Side-chain replacements in a nanobody directed at a DUF4342 domain-containing protein from Bacillota

Target sequence: MDSHIKNLNLNLEMIKWVQQEKNSATDQWLQEGDFTRKKEQELAQFHSLKLKSTQLKGRIKWIVPLTIGGTIALTFVSPYLTPIGLAFGLGVTSYHLIKSKEYQKKYNATDFTRIHLEREVLDDKEKLKQMEQYRNQLDEERKRLNREQLEQLQKTEEEKTGIRHRLDSYVLIKPKDDVQYPLTVEEQKELDNYKAKVLQLKQQ

Starting nanobody (VHH), numbered sequentially along the chain: QVQLVETGGGLVQPGGSLRLSCTASGFTGDIPLLTWYRQAPGKQRELVAVIFAPSGSTNYTDSVRGRFTISRDNTKNMVYLQMNSLKPEDTAVYYCNVNVSGSWGQGTQVTVSS

Co-folded model of the target and the binder:
Amino acid sequence: MDSHIKNLNLNLEMIKWVQQEKNSATDQWLQEGDFTRKKEQELAQFHSLKLKSTQLKGRIKWIVPLTIGGTIALTFVSPYLTPIGLAFGLGVTSYHLIKSKEYQKKYNATDFTRIHLEREVLDDKEKLKQMEQYRNQLDEERKRLNREQLEQLQKTEEEKTGIRHRLDSYVLIKPKDDVQYPLTVEEQKELDNYKAKVLQLKQQ
Amino acid sequence: QVQLVETGGGLVQPGGSLRLSCTASGFTGDIPLLTWYRQAPGKQRELVAVIFAPSGSTNYTDSVRGRFTISRDNTKNMVYLQMNSLKPEDTAVYYCNVNVSGSWGQGTQVTVSS
Repeated sequence: MDSHIKNLNLNLEMIKWVQQEKNSATDQWLQEGDFTRKKEQELAQFHSLKLKSTQLKGRIKWIVPLTIGGTIALTFVSPYLTPIGLAFGLGVTSYHLIKSKEYQKKYNATDFTRIHLEREVLDDKEKLKQMEQYRNQLDEERKRLNREQLEQLQKTEEEKTGIRHRLDSYVLIKPKDDVQYPLTVEEQKELDNYKAKVLQLKQQ
Repeated sequence: QVQLVETGGGLVQPGGSLRLSCTASGFTGDIPLLTWYRQAPGKQRELVAVIFAPSGSTNYTDSVRGRFTISRDNTKNMVYLQMNSLKPEDTAVYYCNVNVSGSWGQGTQVTVSS
């Protein structure tokens, strides 16, 4: 039985092209995601300097009461120990303040780079969202073309035999990259128009 | 691993006939789709004919429509391409393939010459 599936070669060339475009868009999307992830990791390293500075400052609130309590205890043992308790507490507090300021200085030295990277990551995330949307639209278009092939086969067979089989009983012809599907001049023109229409999705 | 063996090629005069056979093995279940391709010297491989399961529906490239007939024998897992009214432009290596295989067999040479 000859089903005369209309535009089979055109449908196969459209599927082939959409799959190729989807593969390209997927590769670009993954590559851009890797670049963005590296920028986020660098930002995280810069922000860890601020976190270290804040943690050191936070410890001071515990050091002060411990110094006071410890010095009072030492003064009950001997009043000559009072300066030693105070000197030790000042030394520990000074260490934490100096180290916290060192990390804050390192963090501040990254201001230009950090602000630039933060702006780039925000721009990259919007670009990634658009790239993902385009890839998903290409995948939906591929599915539509596949379903269109199967629906045409189902319709043609039903018209000739009077029997309607389930759509999932038909097997899709998958185009092969090393096979040429010859087109008429009108079909080639239709393919070129189709490609242009699909590529406009990339600019939304 | 799917294996594809094409047989039945040969030399024939214009207007003659040949019957090609394709045996597919090494997959589980029924053959889901069988396709004949051909590759003329210096050209890319092109689709010639397809037979769909379960209906037995067929489709042909325009250059062979009405001259070639694809058929299958489910009891033997074989697919045939009956080629009638052969022309010199039908000269090519003919390949069968199943939709689930990415590899090609050796093919069978068909030569149409005076």

All structures and outcomes described here were computed, so the verdicts reflect predictions about the interface and not measured affinities.

Mutant 1. Replacing serine 57 with tyrosine in CDR2 of the nanobody was predicted to impair binding. Neither the starting design nor the mutant could be placed reliably on the target, so no contact could be blamed for the cost of the larger side chain. The starting design remained the baseline, the design on which each new mutant was built and against which it was compared.

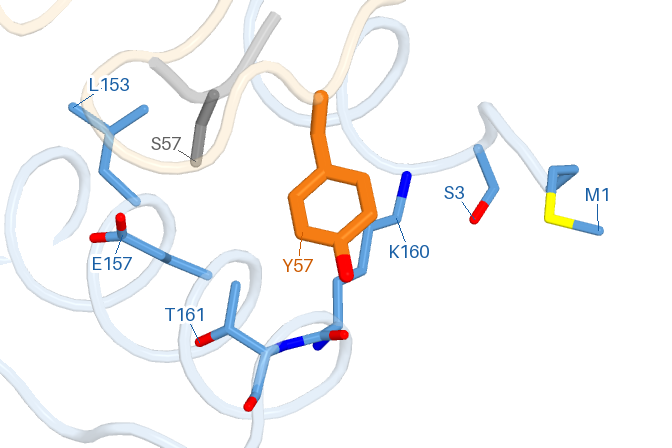
Serine 57 to tyrosine near target Leu153, Glu157 and Lys160, with the old side chain gray, the new one orange and target residues blue. The close-ups each come from a single predicted structure, whose polar contacts are dashed; some don't hold up in repeat predictions, and the text doesn't count them.

Mutant 2. Changing leucine 33 to phenylalanine (CDR1), serine 55 to leucine (CDR2) and asparagine 99 to isoleucine (CDR3) gave a predicted loss. Extra hydrophobic bulk spread across the loops did not produce a well-defined complex, and the replacements were discarded.

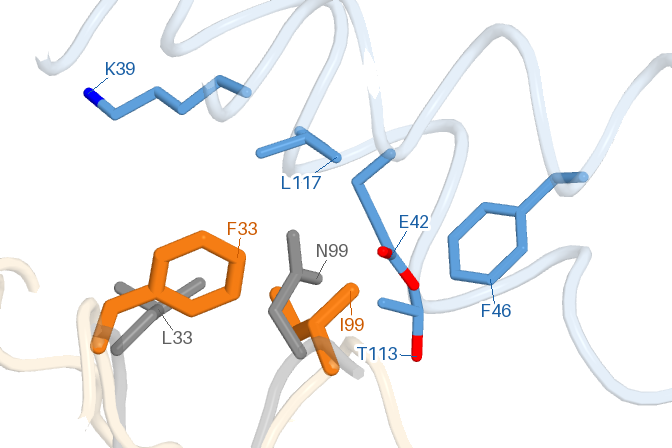
Asparagine 99 to isoleucine and leucine 33 to phenylalanine, superposed with target Glu42, Phe46 and Leu117.

Mutant 3. With proline 32 changed to threonine and leucine 33 to glutamate in CDR1, and serine 57 to glycine in CDR2, predicted affinity was lower. CDR1 became more polar and both loops potentially more flexible, but the binding mode was too uncertain to show whether either mattered. The baseline was kept.

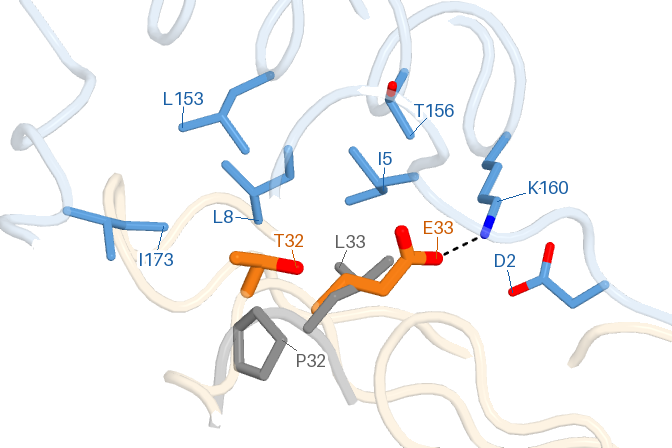
Leucine 33 to glutamate and proline 32 to threonine, superposed with target Ile5, Leu8, Leu153 and Ile173.

Mutant 4. Serine 57 to threonine, combined with asparagine 97 to glycine and serine 101 to lysine in CDR3, weakened predicted binding. The nanobody still lacked a defined site on the target, leaving the result without a structural explanation, and the set was dropped.

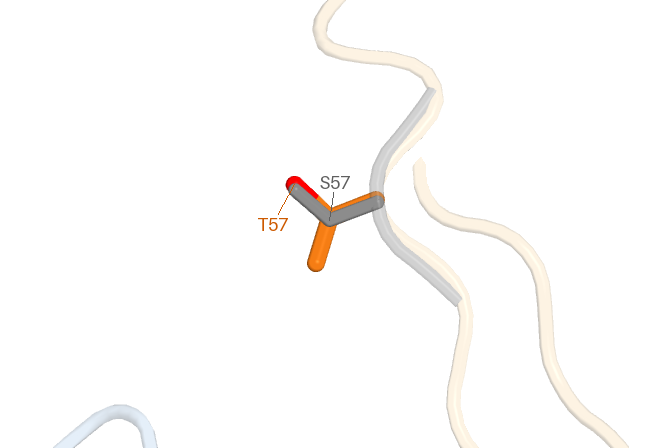
Serine 57 to threonine in superposition, with no target residue close enough to be drawn.

Mutant 5. Phenylalanine 52 to tryptophan, serine 55 to histidine and serine 57 to tyrosine in CDR2, together with asparagine 99 to lysine in CDR3, were predicted to impair binding. Crowding CDR2 with larger rings brought no dependable interface, and the baseline stood.

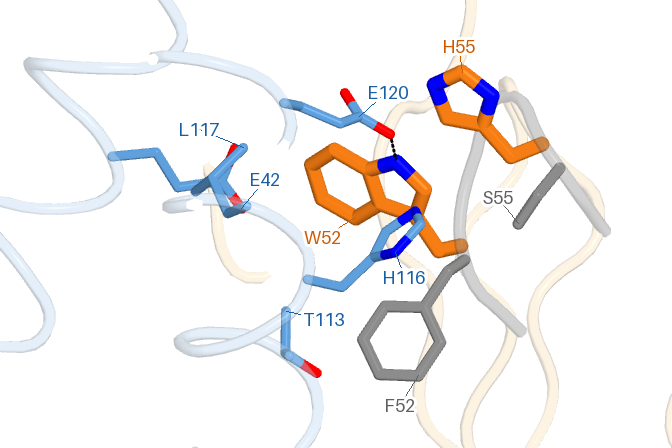
Phenylalanine 52 to tryptophan and serine 55 to histidine, superposed with target Glu42, His116, Leu117 and Glu120.

Mutant 6. Replacing proline 32 with serine and leucine 34 with methionine in CDR1, and glycine 102 with aspartate in CDR3, led to a predicted loss. The placement of the nanobody stayed unresolved, so contacts offered no explanation. None of the replacements was retained.

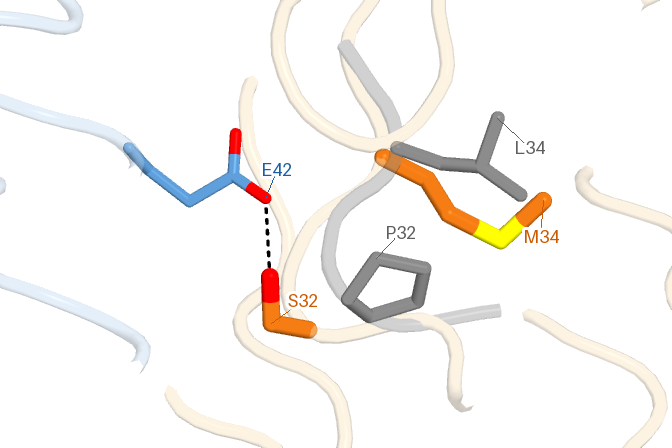
Proline 32 to serine and leucine 34 to methionine, superposed with target Glu42.

Mutant 7. When glycine 56 was changed to glutamine in CDR2, predicted binding was weaker. Glutamine restricts the backbone more than glycine does, but without a trustworthy complex the cause was unclear. The starting design was still the baseline.

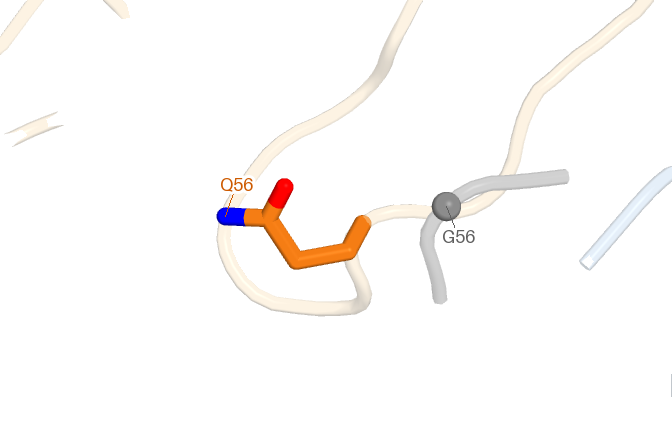
Glycine 56 to glutamine, with no target residue close enough to be drawn.

Mutant 8. Proline 32 to methionine (CDR1), serine 57 to isoleucine and asparagine 59 to tyrosine (CDR2), and serine 101 to aspartate (CDR3) together gave a large predicted gain. The nanobody now adopted a well-defined position. Its Met32 rested against Val171 in a target loop, and Ile57 lay against Thr156 and Glu157 on a target helix. Tyr59 met target Leu8 and Asn9 and hydrogen-bonded to the Asn9 backbone, whereas Asp101 had no persistent partner. The new side chains plausibly supplied nonpolar surface that fitted the target, with tyrosine adding a directional bond, although this mutant could not separate their contributions. It became the baseline.

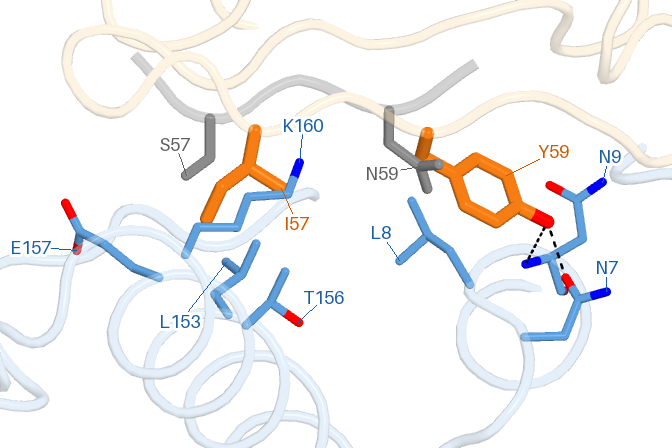
Asparagine 59 to tyrosine and serine 57 to isoleucine beside target Leu8, Asn9, Thr156 and Glu157.

Mutant 9. Changing leucine 33 to isoleucine in CDR1 was predicted to improve binding. Leucine had touched target Ile173; isoleucine kept that contact and also reached Val171. Elsewhere, nanobody Phe52 gained a contact with target Leu8. Because the two isomers differ mainly in where they branch, the gain probably reflected a better fit to this nonpolar stretch of loop. The replacement was carried forward.

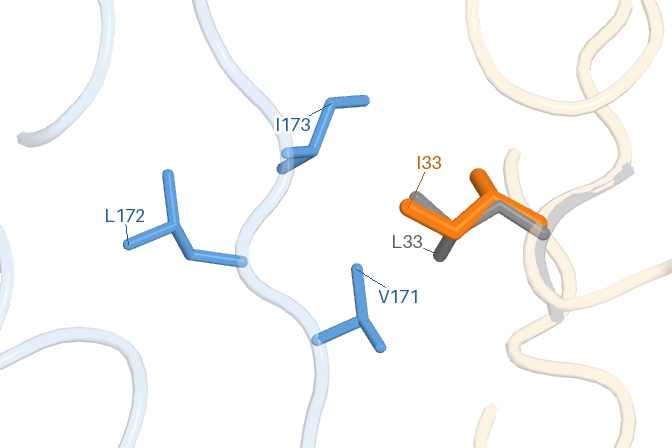
Leucine 33 to isoleucine next to target Val171, Leu172 and Ile173.

Mutant 10. After isoleucine 33 was changed to tryptophan in CDR1, and alanine 53 to glycine and glycine 56 to glutamine in CDR2, predicted affinity was higher. Trp33 contacted target Ile173 but no longer Val171, and position 53 had no stable contact before or after. Gly56 had only grazed target Lys160, whereas Gln56 hydrogen-bonded to it through the nanobody backbone.

Contacts also changed farther away. Nanobody Arg45, Val50 and Thr61 gained contacts with target Val179, Leu8 and Pro182, respectively, while nanobody Phe52 lost Leu8 and Val100 lost Ile173 and Lys176. The benefit may have come from this redistribution toward the framework, but no single replacement could be credited. Glutamine 56, unfavorable alone in mutant 7, was here part of a favorable set, which became the baseline.

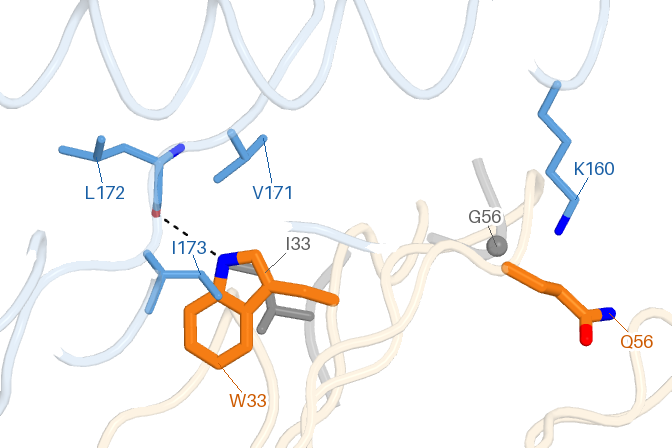
Isoleucine 33 to tryptophan and glycine 56 to glutamine with target Lys160, Val171 and Ile173.

Mutant 11. Tryptophan 33 to tyrosine in CDR1, with phenylalanine 52 to tryptophan and glutamine 56 to isoleucine in CDR2, produced a predicted loss. Locally, little seemed worse. Tyr33 touched target Val171 as well as Ile173, and Trp52 met Ile5, Leu153 and Ile173 just as phenylalanine had. Ile56 preserved the backbone bond to Lys160, showing that this bond did not require glutamine. However, nanobody Arg45, Val50 and Ile57 lost their respective contacts with target Val179, Leu8 and His4, suggesting that the altered side chains disturbed the wider fit. The baseline was unchanged.

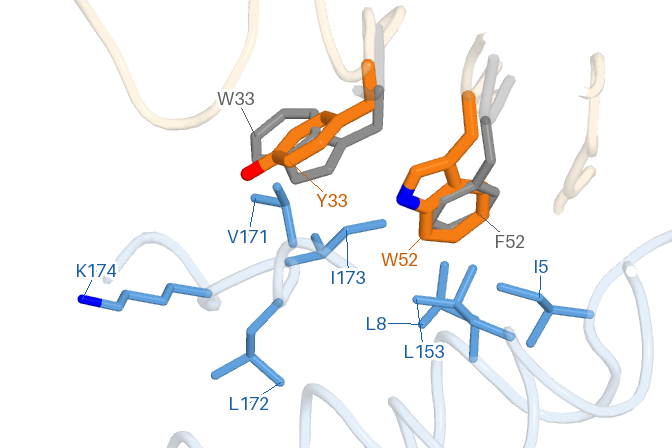
Phenylalanine 52 to tryptophan and tryptophan 33 to tyrosine among target Ile5, Leu153, Val171 and Ile173.

Mutant 12. Replacing phenylalanine 52 with asparagine in CDR2 was predicted to impair binding severely. The phenyl ring had joined target Ile5, Leu153 and Ile173, which are distant in sequence but formed one hydrophobic patch. With asparagine, the complex could no longer be modelled reliably. A short, polar amide presumably could not cover that patch and would be costly to bury there. Phe52 was retained.

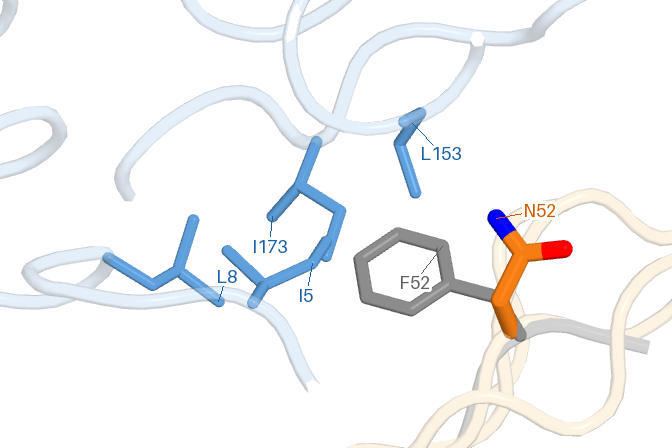
Phenylalanine 52 to asparagine, superposed with target Ile5, Leu8, Leu153 and Ile173.

Mutant 13. With isoleucine 57 changed to glycine in CDR2, predicted binding was much weaker. Isoleucine had spanned target His4 and Ile5 on one side and Thr156 and Glu157 on the other; glycine merely brushed His4 and Thr156. The nanobody shifted, its Val50 left target Leu8, and the backbone bonds from its Ser55 and Gln56 to Lys160 disappeared. The isoleucine side chain therefore seemed to hold the surrounding loop in place against the target, and it was kept.

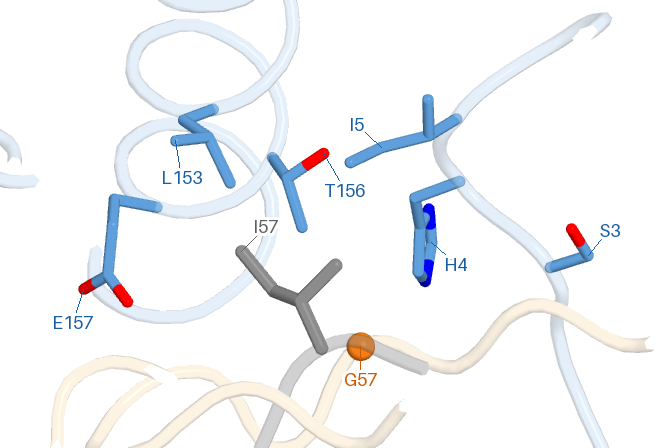
Isoleucine 57 to glycine with target His4, Ile5, Thr156 and Glu157.

Mutant 14. Tryptophan 33 to valine (CDR1), serine 55 to histidine and isoleucine 57 to threonine (CDR2), and glycine 102 to lysine (CDR3) lowered predicted affinity. Val33 touched target Val171 in addition to Ile173. His55 kept the contact with Glu157 and reached His165, but lacked serine's backbone bond to Lys160. Thr57 exchanged Ile5 for Leu153 and hydrogen-bonded to Glu157, while Lys102, like glycine, only skimmed Lys176. In the framework, Gln44 gained target Gln180, but Arg45 lost Val179 and Thr61 lost Pro182. The new interactions apparently did not make up for those surrendered, and the mutant was set aside.

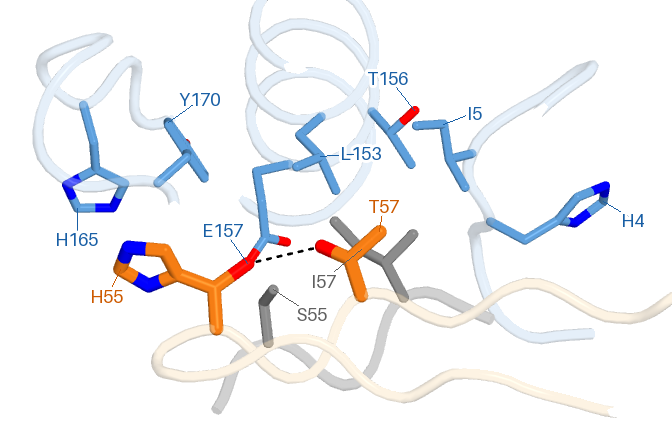
Isoleucine 57 to threonine and serine 55 to histidine near target Ile5, Leu153, Glu157 and His165.

Mutant 15. Changing phenylalanine 52 to tyrosine, glutamine 56 to arginine, isoleucine 57 to glutamate and tyrosine 59 to isoleucine, all in CDR2, caused a large predicted loss. No credible binding mode remained. In the baseline, Tyr59 had lain against target Ile5, Leu8 and Asn9 and hydrogen-bonded to Asn9, including its backbone, which an isoleucine side chain cannot do. A hydroxyl in the hydrophobic patch at position 52, or like charges beside target Lys160 and Glu157, might also have contributed. The baseline was retained.

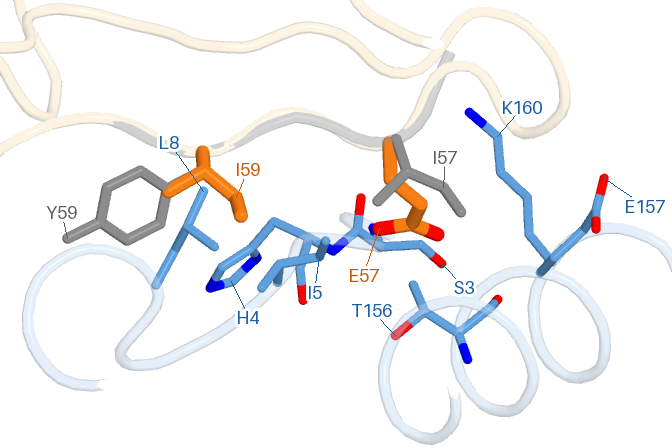
Isoleucine 57 to glutamate and tyrosine 59 to isoleucine, superposed with target Ile5, Leu8, Thr156 and Glu157.

Mutant 16. When methionine 32 was changed to alanine and tryptophan 33 to tyrosine in CDR1, and isoleucine 57 to arginine and tyrosine 59 to asparagine in CDR2, predicted affinity was far lower. The position of the nanobody became uncertain. Alanine shortened the side chain that had reached target Val171, and asparagine removed the ring that had covered Ile5 and Leu8. Arginine might have paired with Glu157, but any such attraction did not rescue the combination, which was discarded.

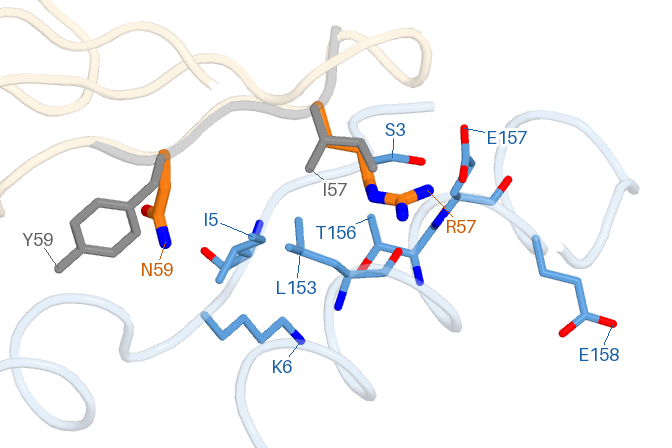
Isoleucine 57 to arginine and tyrosine 59 to asparagine, superposed with target Ile5, Leu153, Thr156 and Glu157.

Mutant 17. Serine 55 to histidine and tyrosine 59 to leucine in CDR2, with asparagine 97 to arginine in CDR3, were predicted to impair binding greatly. The complex again lost its definition. His55 had been compatible with a defined interface in mutant 14, which pointed toward the other replacements. Leucine lacked the ring and hydroxyl with which tyrosine had engaged target Leu8 and Asn9. Asn97 had only lightly touched target Lys176, but arginine there might have been repelled. The baseline stood.

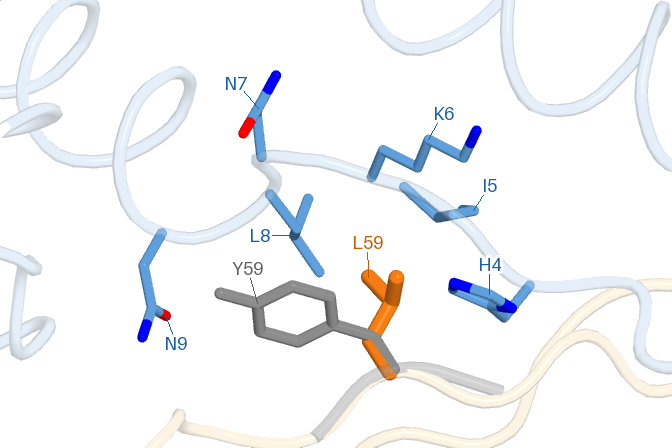
Tyrosine 59 to leucine, superposed with target Ile5, Leu8 and Asn9.

The best design overall was mutant 10, with a confidently modelled interface and much stronger predicted binding than the starting nanobody. It carried Met32, Trp33, Gly53, Gln56, Ile57, Tyr59 and Asp101.

Final sequence: QVQLVETGGGLVQPGGSLRLSCTASGFTGDIMWLTWYRQAPGKQRELVAVIFGPSQITYYTDSVRGRFTISRDNTKNMVYLQMNSLKPEDTAVYYCNVNVDGSWGQGTQVTVSS

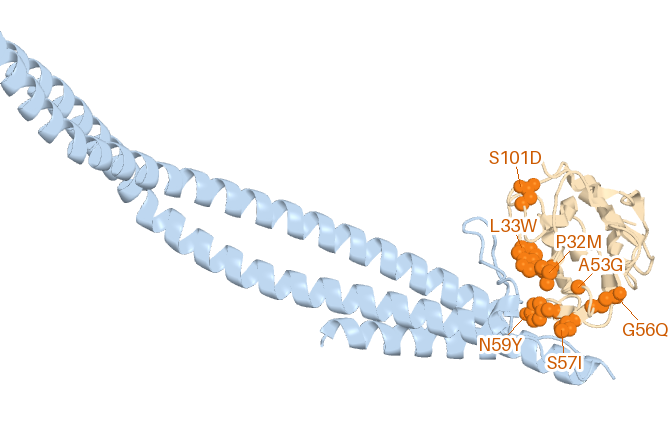
The final complex, with the target pale blue, the nanobody pale orange and side chains that differ from the start as orange spheres.

The predictions favored an interface centered on CDR2. The clearest preferences, each tested by a single replacement, were for phenylalanine at position 52 over target Ile5, Leu153 and Ile173, and for isoleucine at position 57 between target Ile5 and the Thr156 helix. Tyrosine was favored at position 59, against target Leu8 and Asn9; every mutant that removed it suffered a large predicted loss, although always alongside other replacements. In CDR1, hydrophobic side chains at positions 32 and 33 suited target Val171 and Ile173, with more latitude in shape.

Backbone hydrogen bonds linked nanobody Ser55 and Gln56 to target Lys160, and Thr58 to Ile5. The framework held the target loop from Lys176 to Thr184: Tyr37 and Trp104 lay against Lys176 and Val179, Arg45 formed a salt bridge with Asp178, and Arg45 and Leu47 paired backbone to backbone with Gln180. These framework residues were never varied, so their importance was inferred from the model alone. Overall, the predictions favored preserving this arrangement and avoiding small or polar side chains at positions 52 and 57, loss of the tyrosine at 59, and combinations that add local contacts at the expense of the wider fit.